An alanine, lodged in a loop just past a helix, lay at the heart of the site that the starting nanobody occupied on a spore coat protein from Bacillota. All outcomes described here, like the structures behind them, were computed predictions rather than measurements.

Target sequence: MNQKIVNMIEAYQEDKDFFGAIKNEDINKVEKELAIKIPEQYRDFILKYGSGGICGVDIEGVEGELGSSMLQATKRYRELGLANEYIVVYDLGEYVLCMDTSDTEEDSKVYSWERTSKKPELRYDSFDDFLEDYFQEAIDNY

Starting nanobody: DVQLQESGGGLVQAGGSLRLSCAASGSIDSFYWLGWWRQAPGKEREFVARIITDGTSYLADSVKGRFTISIDSAENTLALQMNRLKPEDTAVYYCFAYNGNEYWGQGTQVTVSS

Co-folded model of the target and the binder:
């Protein structure tokens, strides 16, 4: 996770903004159930923070024994037509931000998807770029 | 120390069938899931199919209805049955297994002639 994101979290987080650190075992269960590998930058966020965000941003993730908000969002949007290789990382209602788990490159590209679309559209080259942009936007509107 | 070895590739005419196999040196049931990727010359590696050890499978849209992925626990192998093959299916096919670590086979060539 890049230092700019860490600095934003440290400056703006409030109590209960994040679930908290979780174990690899909880992540592995989600990877097994969805038959995916979670991209490395997103995995690093989940390990440290579980789920959540600052200034009203609420990133899907894993919540230990409570389950996984990412798993539930992904299953819900797959029923609505999202292709099975994608996982949902941020639900904005009208559209979602999602990541392609079939991509074997080191990049953790982030796409937007609307229920009326056949194909997700590329938005960010990495999870950290997406997270930085969304946190910065939320801070600017705080 | 897991090793994966693909077999069953070859040359086939369009409309034909091939069955790929992937042998694992360790128990196939120890993985979270397994799959097949393929790479055509000059293209990025692309997803083909994956399967959880309970038999639940996911296939790429381009191969749905034509390909079937399966596990044979008795033979300790992963299989990909490829039917109604098209020239665009021509690629090197790679076996993949995941248990928190990634394991890739060396690949087997599939060539579909028109």
């Amino acid at each position: 996770m890049n230092q700019k994101i860490v600095n934003m979290i440290e400056a703006y987080q409030e109590d209960k903004d994040f679930f908290g650190a979780i174990k690899n075992e909880d992540i592995n269960k989600v990877e097994k159930e969805l038959a995916i590998k979670i991209p490395e930058q997103y995995r690093d966020f989940i390990l440290k923070y579980g789920s959540g965000g600052i200034c009203g941003v609420d990133i899907e993730g894993v919540e230990g024994e409570l389950g996984s908000s990412m798993l539930q969002a992904t299953k819900r949007y797959r029923e609505l037509g999202l292709a099975n290789e994608y996982i949902v990382v941020y639900d904005l209602g009208e559209y979602v931000l999602c990541m392609d788990t079939s991509d074997t490159e080191e990049d953790s590209k982030v796409y937007s998807w609307e229920r009326t679309s056949k194909k997700p559209e590329l938005r960010y080259d990495s999870f950290d770029d997406f997270l930085e942009d969304y946190f910065q936007e939320a801070i600017d509107n705080y | 120390d897991v090793q994966l070895q693909e077999s069953g590739g070859g040359l086939v005419q369009a409309g034909g069938s091939l069955r790929l196999s992937c042998a694992a040196s360790g128990s196939i049931d120890s993985f979270y899931w397994l799959g097949w990727w393929r790479q055509a010359p000059g293209k990025e590696r692309e997803f083909v199919a994956r399967i959880i050890t309970d038999g639940t499978s996911y296939l790429a849209d381009s191969v749905k209805g034509r390909f079937t992925i399966s596990i044979d626990s008795a033979e300790n192998t992963l299989a990909l049955q490829m039917n109604r093959l098209k020239p665009e299916d021509t690629a090197v096919y790679y076996c993949f297994a995941y248990n928190g670590n990634e394991y890739w086979g060396q690949g087997t060539q599939v060539t579909v002639s028109s």

Residues were numbered sequentially along each chain, not by an antibody convention. On the target, that alanine, Ala35, was flanked by a helix bearing Asn28, Glu31 and Lys32 and by its loop neighbours Ile36 and Lys37. Other loops contributed Asn84, Ser102 and Thr104. Each round altered the best design so far, termed the baseline.

The first round changed tryptophan 33 to tyrosine in CDR1. The tryptophan had rested against the target's Ala35 and Ile36 and hydrogen-bonded to the Ile36 backbone. The variant scored far above the starting design and became the baseline. Tyr33 kept the packing without that bond, while the binder's Tyr32 gained contact with Glu31 and lost a hydrogen bond to Asn28. The binder's Arg50 also shed contacts with Ala35 and Thr101. The smaller ring may have seated better, although the contacts alone did not explain so large a gain.

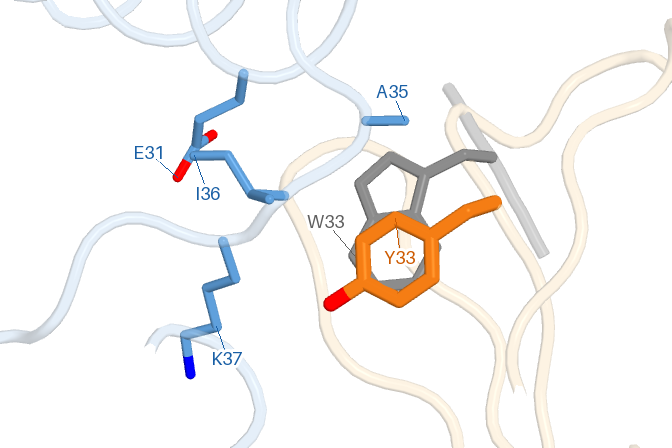
Tryptophan 33 to tyrosine beside Ala35, Ile36 and Lys37, with the old side chain gray, the new one orange and target residues blue. Dashes in these pictures mark polar contacts in a single prediction; some don't hold up in repeat predictions, and the text doesn't count them.

The second round changed glycine 100 to aspartate, at a CDR3 position that only grazed the target's Asn28 and Glu31. The modelled interface deteriorated sharply. No reliable binding mode emerged, perhaps because the loop needed glycine's small size or backbone freedom.

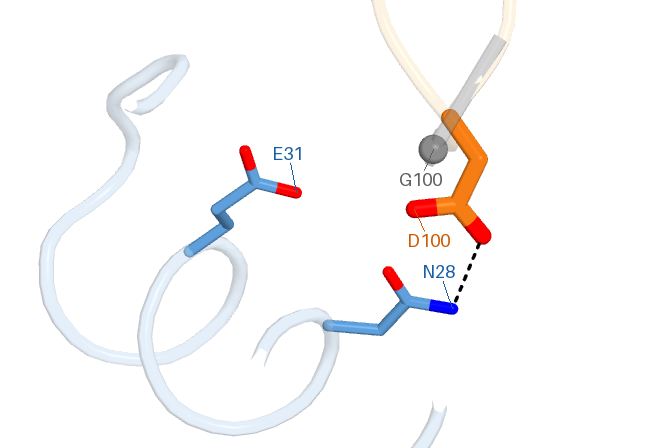
Glycine 100 to aspartate near the target's Asn28 and Glu31.

Next came tyrosine 32 to phenylalanine, where the CDR1 ring lay against Asn28, Glu31 and Lys32 of the target helix. This design outperformed the baseline in silico and replaced it. Phe32 touched the same residues, suggesting that the ring did the work and that the hydroxyl, by then without a partner, was dispensable.

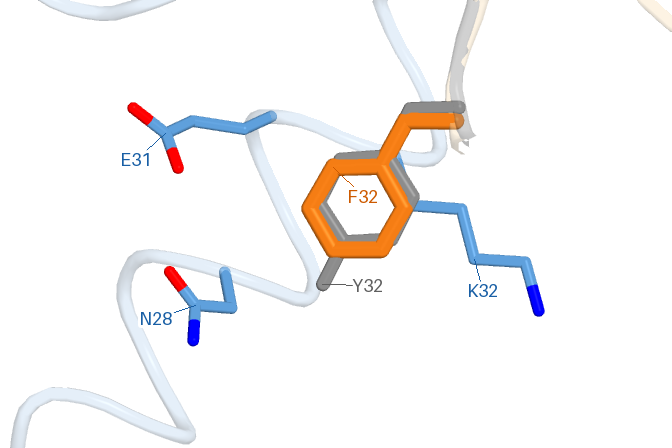
Tyrosine 32 to phenylalanine against the target's Asn28, Glu31 and Lys32.

Round four combined tyrosine 33 to tryptophan with tyrosine 98 to asparagine. In this baseline, Tyr33 covered the target's Ala35 and Ile36 and hydrogen-bonded to the Lys37 backbone, while Tyr98 in CDR3 lay against Glu31 and Lys37 and hydrogen-bonded to Glu31. The pair scored far below the baseline. The complex could not be modelled with confidence, and the loss could not be apportioned between the changes.

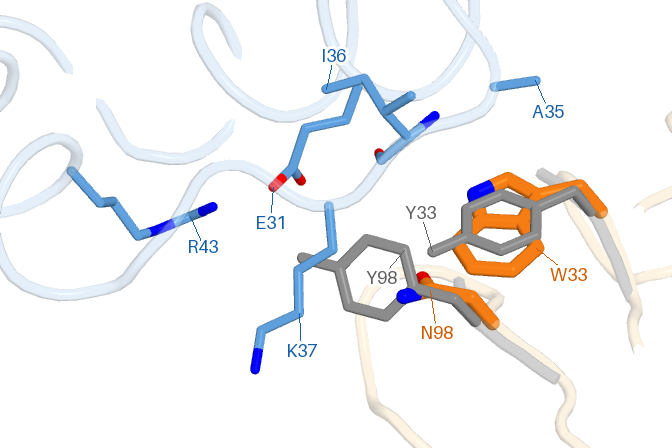
Tyrosine 33 to tryptophan and tyrosine 98 to asparagine, overlaid on the baseline pose near the target's Glu31, Ala35 and Lys37.

Round five changed phenylalanine 32 to methionine, replacing the ring that met the target's Asn28, Glu31 and Lys32. The variant underperformed badly in silico. Its placement was uncertain; a flexible chain, though hydrophobic, probably could not match a flat, rigid face against the helix.

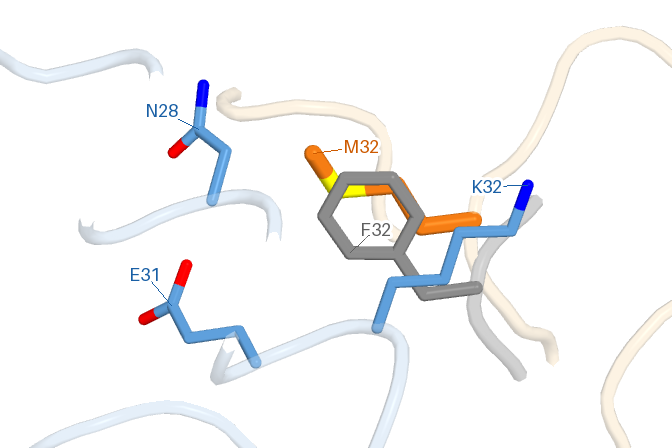
Phenylalanine 32 to methionine beside the target's Asn28, Glu31 and Lys32.

In CDR2, round six changed tyrosine 58 to isoleucine, at a position leaning on the target's Asn84. The result scored below the baseline and was set aside. Ile58 still reached Asn84, so the contacts gave no clear cause, though a branched chain may have covered it less well.

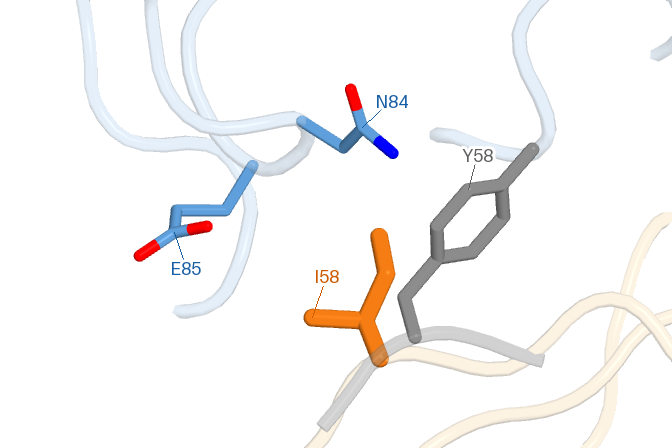
Tyrosine 58 to isoleucine near the target's Asn84 and Glu85.

Round seven paired phenylalanine 32 to tyrosine with tyrosine 98 to aspartate. The former residue had lined the target helix, and the latter had spanned Glu31 and Lys37. A severe deterioration of the modelled interface followed, leaving no dependable pose. Because Tyr32 had been accommodated earlier, suspicion fell on Asp98, which lacked a ring and brought negative charge near Glu31, but this round did not isolate it.

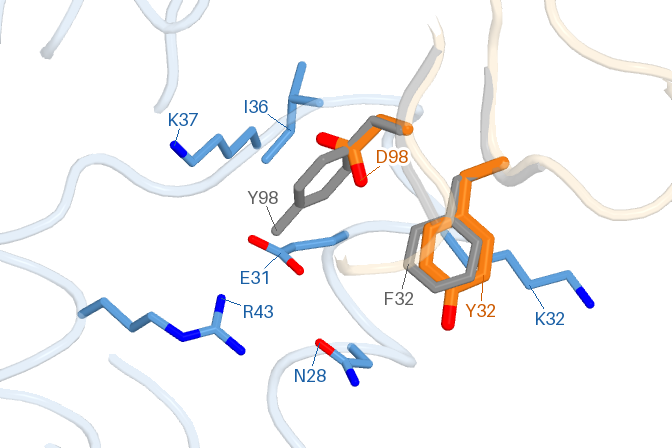
Phenylalanine 32 to tyrosine and tyrosine 98 to aspartate, overlaid on the baseline pose near the target's Asn28, Glu31 and Lys37.

Round eight changed tyrosine 98 to arginine, replacing the side chain hydrogen-bonded to the target's Glu31. It scored far below the baseline, with no trustworthy arrangement of the chains. Arginine could in principle have paired with Glu31, but it lacked the ring and would have faced the positive Lys37 and Arg43.

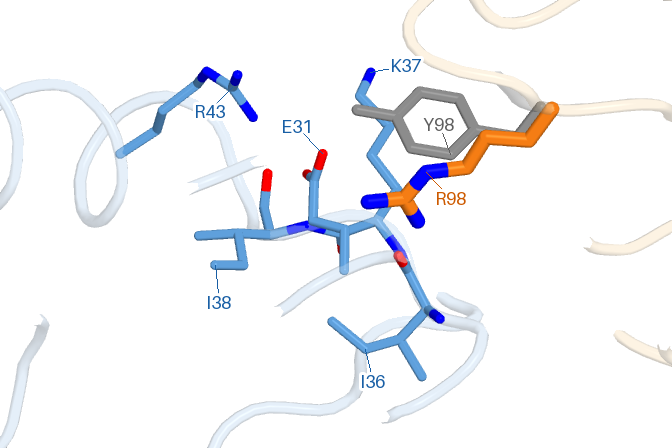
Tyrosine 98 to arginine, overlaid on the baseline pose among the target's Glu31, Lys37 and Arg43.

The ninth round changed arginine 50 to lysine in CDR2. The arginine had hydrogen-bonded to the backbone of the target's Ala35 and Asn84 while sitting near the like-charged Arg78. The modelled interface improved, and the change was carried forward. Lys50 kept only the Ala35 bond, and the binder's Trp37 lost its packing against Ser102. Lysine was no longer close to Arg78, so reduced repulsion may have outweighed these losses.

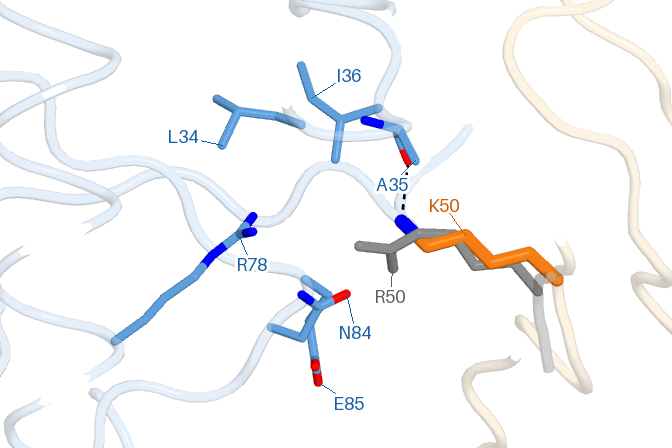
Arginine 50 to lysine near the target's Ala35, Arg78 and Asn84.

Round ten changed glycine 100 to leucine, where the baseline just brushed the target's Asn28. The design underperformed by a wide margin in silico and could not be placed reliably. Since a neutral side chain fared as poorly as aspartate, crowding or loop geometry seemed a likelier cause than charge.

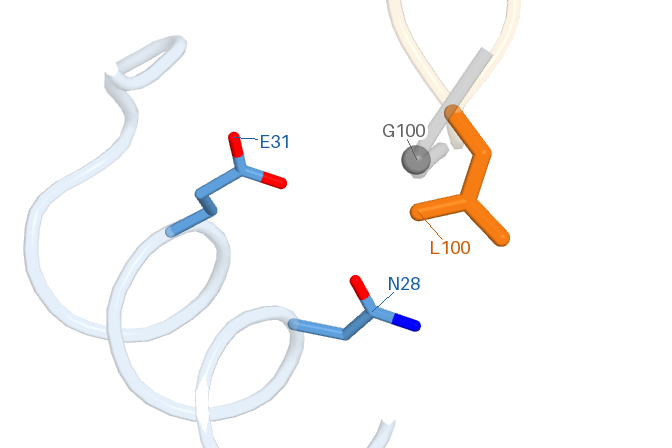
Glycine 100 to leucine near the target's Asn28 and Glu31.

In round eleven, tyrosine 33 to serine replaced the residue covering the target's Ala35 and Ile36 and bonding to the Lys37 backbone. The variant scored well below the baseline and yielded no convincing complex. Serine retained a hydroxyl but presumably lacked the reach and surface to engage the loop.

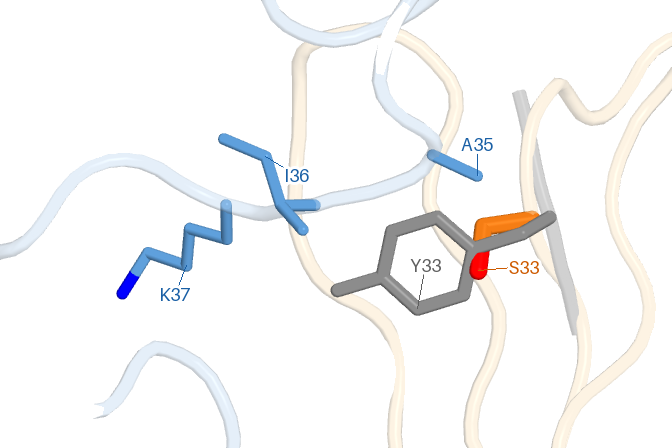
Tyrosine 33 to serine, overlaid on the baseline pose beside the target's Ala35, Ile36 and Lys37.

Round twelve joined tyrosine 98 to asparagine with glutamate 102 to leucine. Both CDR3 residues had touched the target's Lys37, the glutamate through a salt bridge, and Tyr98 had also held Glu31. The modelled interface deteriorated greatly, and no pose was credible. Losing either the ring or the charge pair could have been responsible.

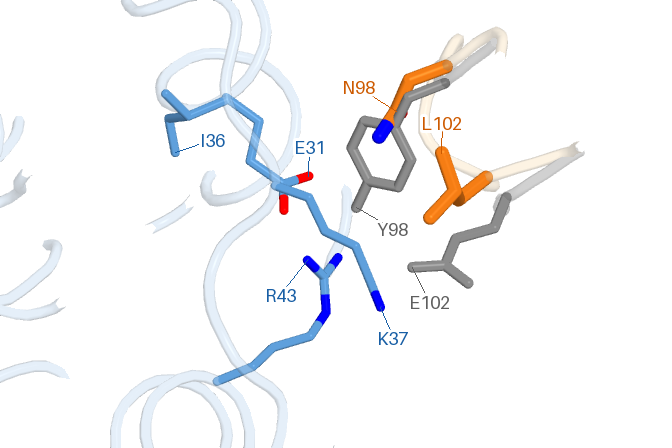
Tyrosine 98 to asparagine and glutamate 102 to leucine, overlaid on the baseline pose near the target's Glu31 and Lys37.

Round thirteen changed tyrosine 98 to threonine, again at the contact with the target's Glu31 and Lys37. This scored far below the baseline. The binder's position was unresolved, plausibly because so short a side chain could not span both residues.

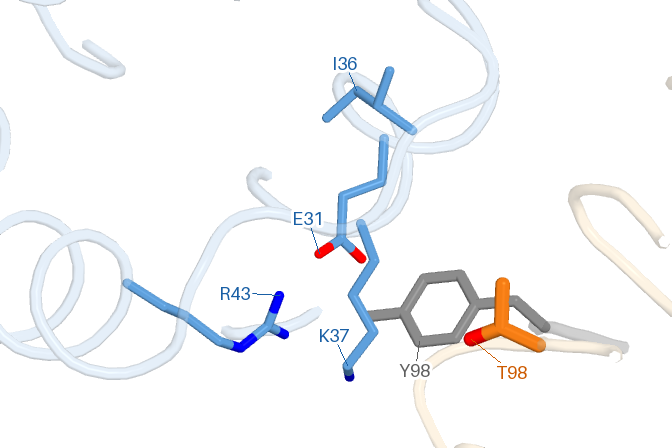
Tyrosine 98 to threonine near the target's Glu31, Lys37 and Arg43.

Tyrosine 98 to serine followed in round fourteen, replacing the same partner of the target's Glu31 and Lys37. It underperformed heavily in silico, without a settled pose. As with threonine, a hydroxyl held close to the backbone appeared insufficient.

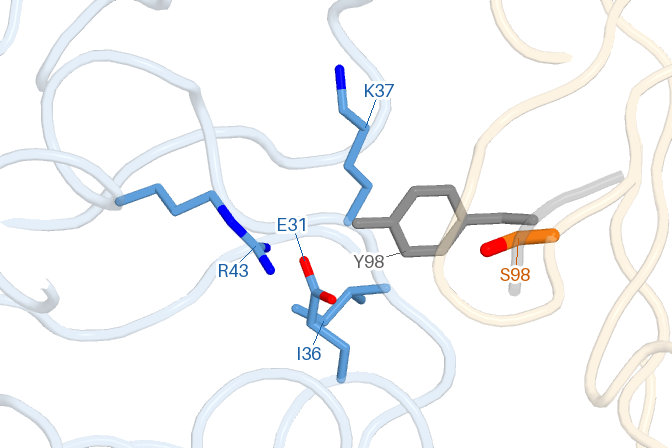
Tyrosine 98 to serine, overlaid on the baseline pose near the target's Glu31 and Lys37.

Round fifteen changed tyrosine 98 to leucine, putting an aliphatic group where the ring had met the target's Glu31 and Lys37. The modelled interface deteriorated steeply, and the docking was unreliable. Hydrophobic bulk alone apparently could not stand in for a ring tipped with a hydrogen-bond donor.

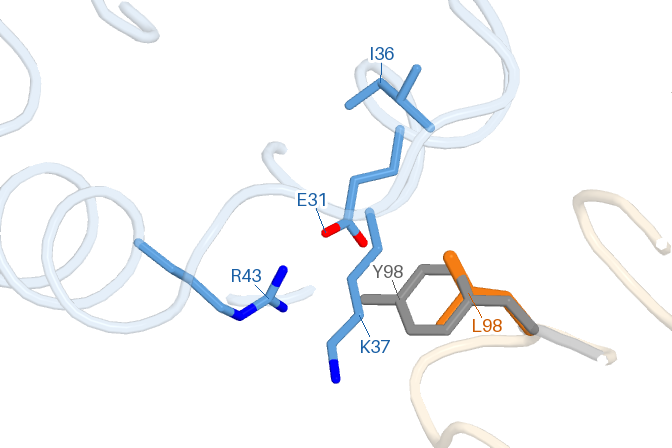
Tyrosine 98 to leucine near the target's Glu31, Lys37 and Arg43.

Round sixteen combined isoleucine 52 to glutamine with phenylalanine 96 to tyrosine. Ile52 in CDR2 had scarcely reached the target's Ala35, and Phe96 in CDR3 had made no consistent contact. Together they outperformed the baseline in silico, and both were retained. Gln52 hydrogen-bonded to the Lys32 backbone and, along with Lys50, now packed against Ala35, whereas Tyr96 only skimmed Lys37. The new bond offered a plausible explanation, but neither change was tested alone.

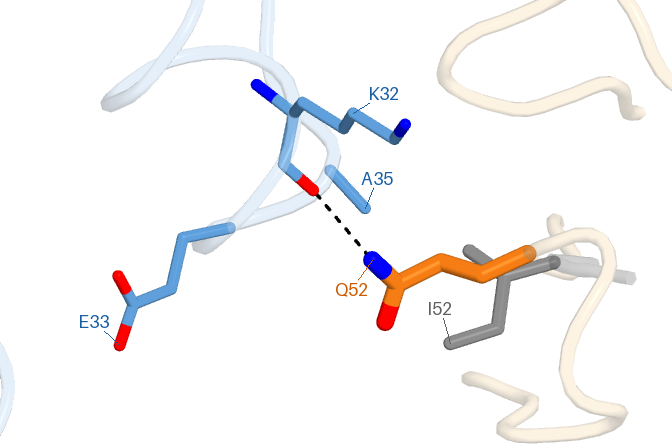
Isoleucine 52 to glutamine near the target's Lys32, Glu33 and Ala35.

Round seventeen changed tyrosine 33 to aspartate, at the position spanning the target's Ala35, Ile36 and Lys37 backbone. The variant scored far below the baseline and gave no secure model of the complex. A short, charged group was probably ill suited to covering this largely nonpolar stretch.

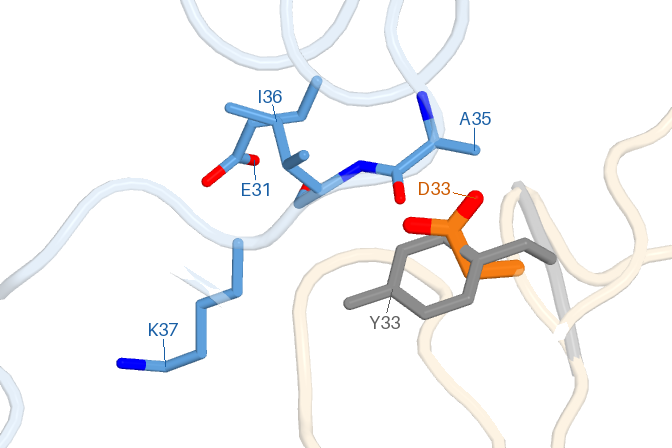
Tyrosine 33 to aspartate, overlaid on the baseline pose near the target's Glu31, Ala35 and Ile36.

The best design overall came from round sixteen and differed from the start by Phe32, Tyr33, Lys50, Gln52 and Tyr96. It scored far above the starting nanobody, with a confidently predicted interface.

Final nanobody: DVQLQESGGGLVQAGGSLRLSCAASGSIDSFFYLGWWRQAPGKEREFVAKIQTDGTSYLADSVKGRFTISIDSAENTLALQMNRLKPEDTAVYYCYAYNGNEYWGQGTQVTVSS

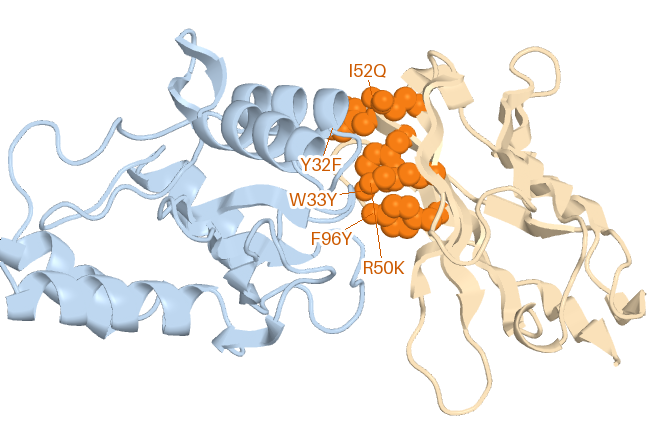
The whole final complex, with the target pale blue, the binder pale orange and side chains differing from the start as orange spheres.

Taken together, the predictions favored aromatic residues along the target's helix and adjoining loop: Phe32 against Asn28, Glu31 and Lys32, Tyr33 over Ala35 and Ile36, and Tyr98 between Glu31 and Lys37. In CDR2 they favored Tyr58 against Asn84 and hydrogen-bond donors directed at the target backbone, namely Lys50 and, with its untested dependence on Tyr96, Gln52. The binder's framework residues Trp37, Phe47 and Trp104 met the target's Ser102 and Thr104 but were never varied. The predictions disfavored non-aromatic replacements at binder positions 32, 33, 58 and 98, the bulkier tryptophan at 33, arginine at 50 near the target's Arg78, and both side chains tried in place of Gly100.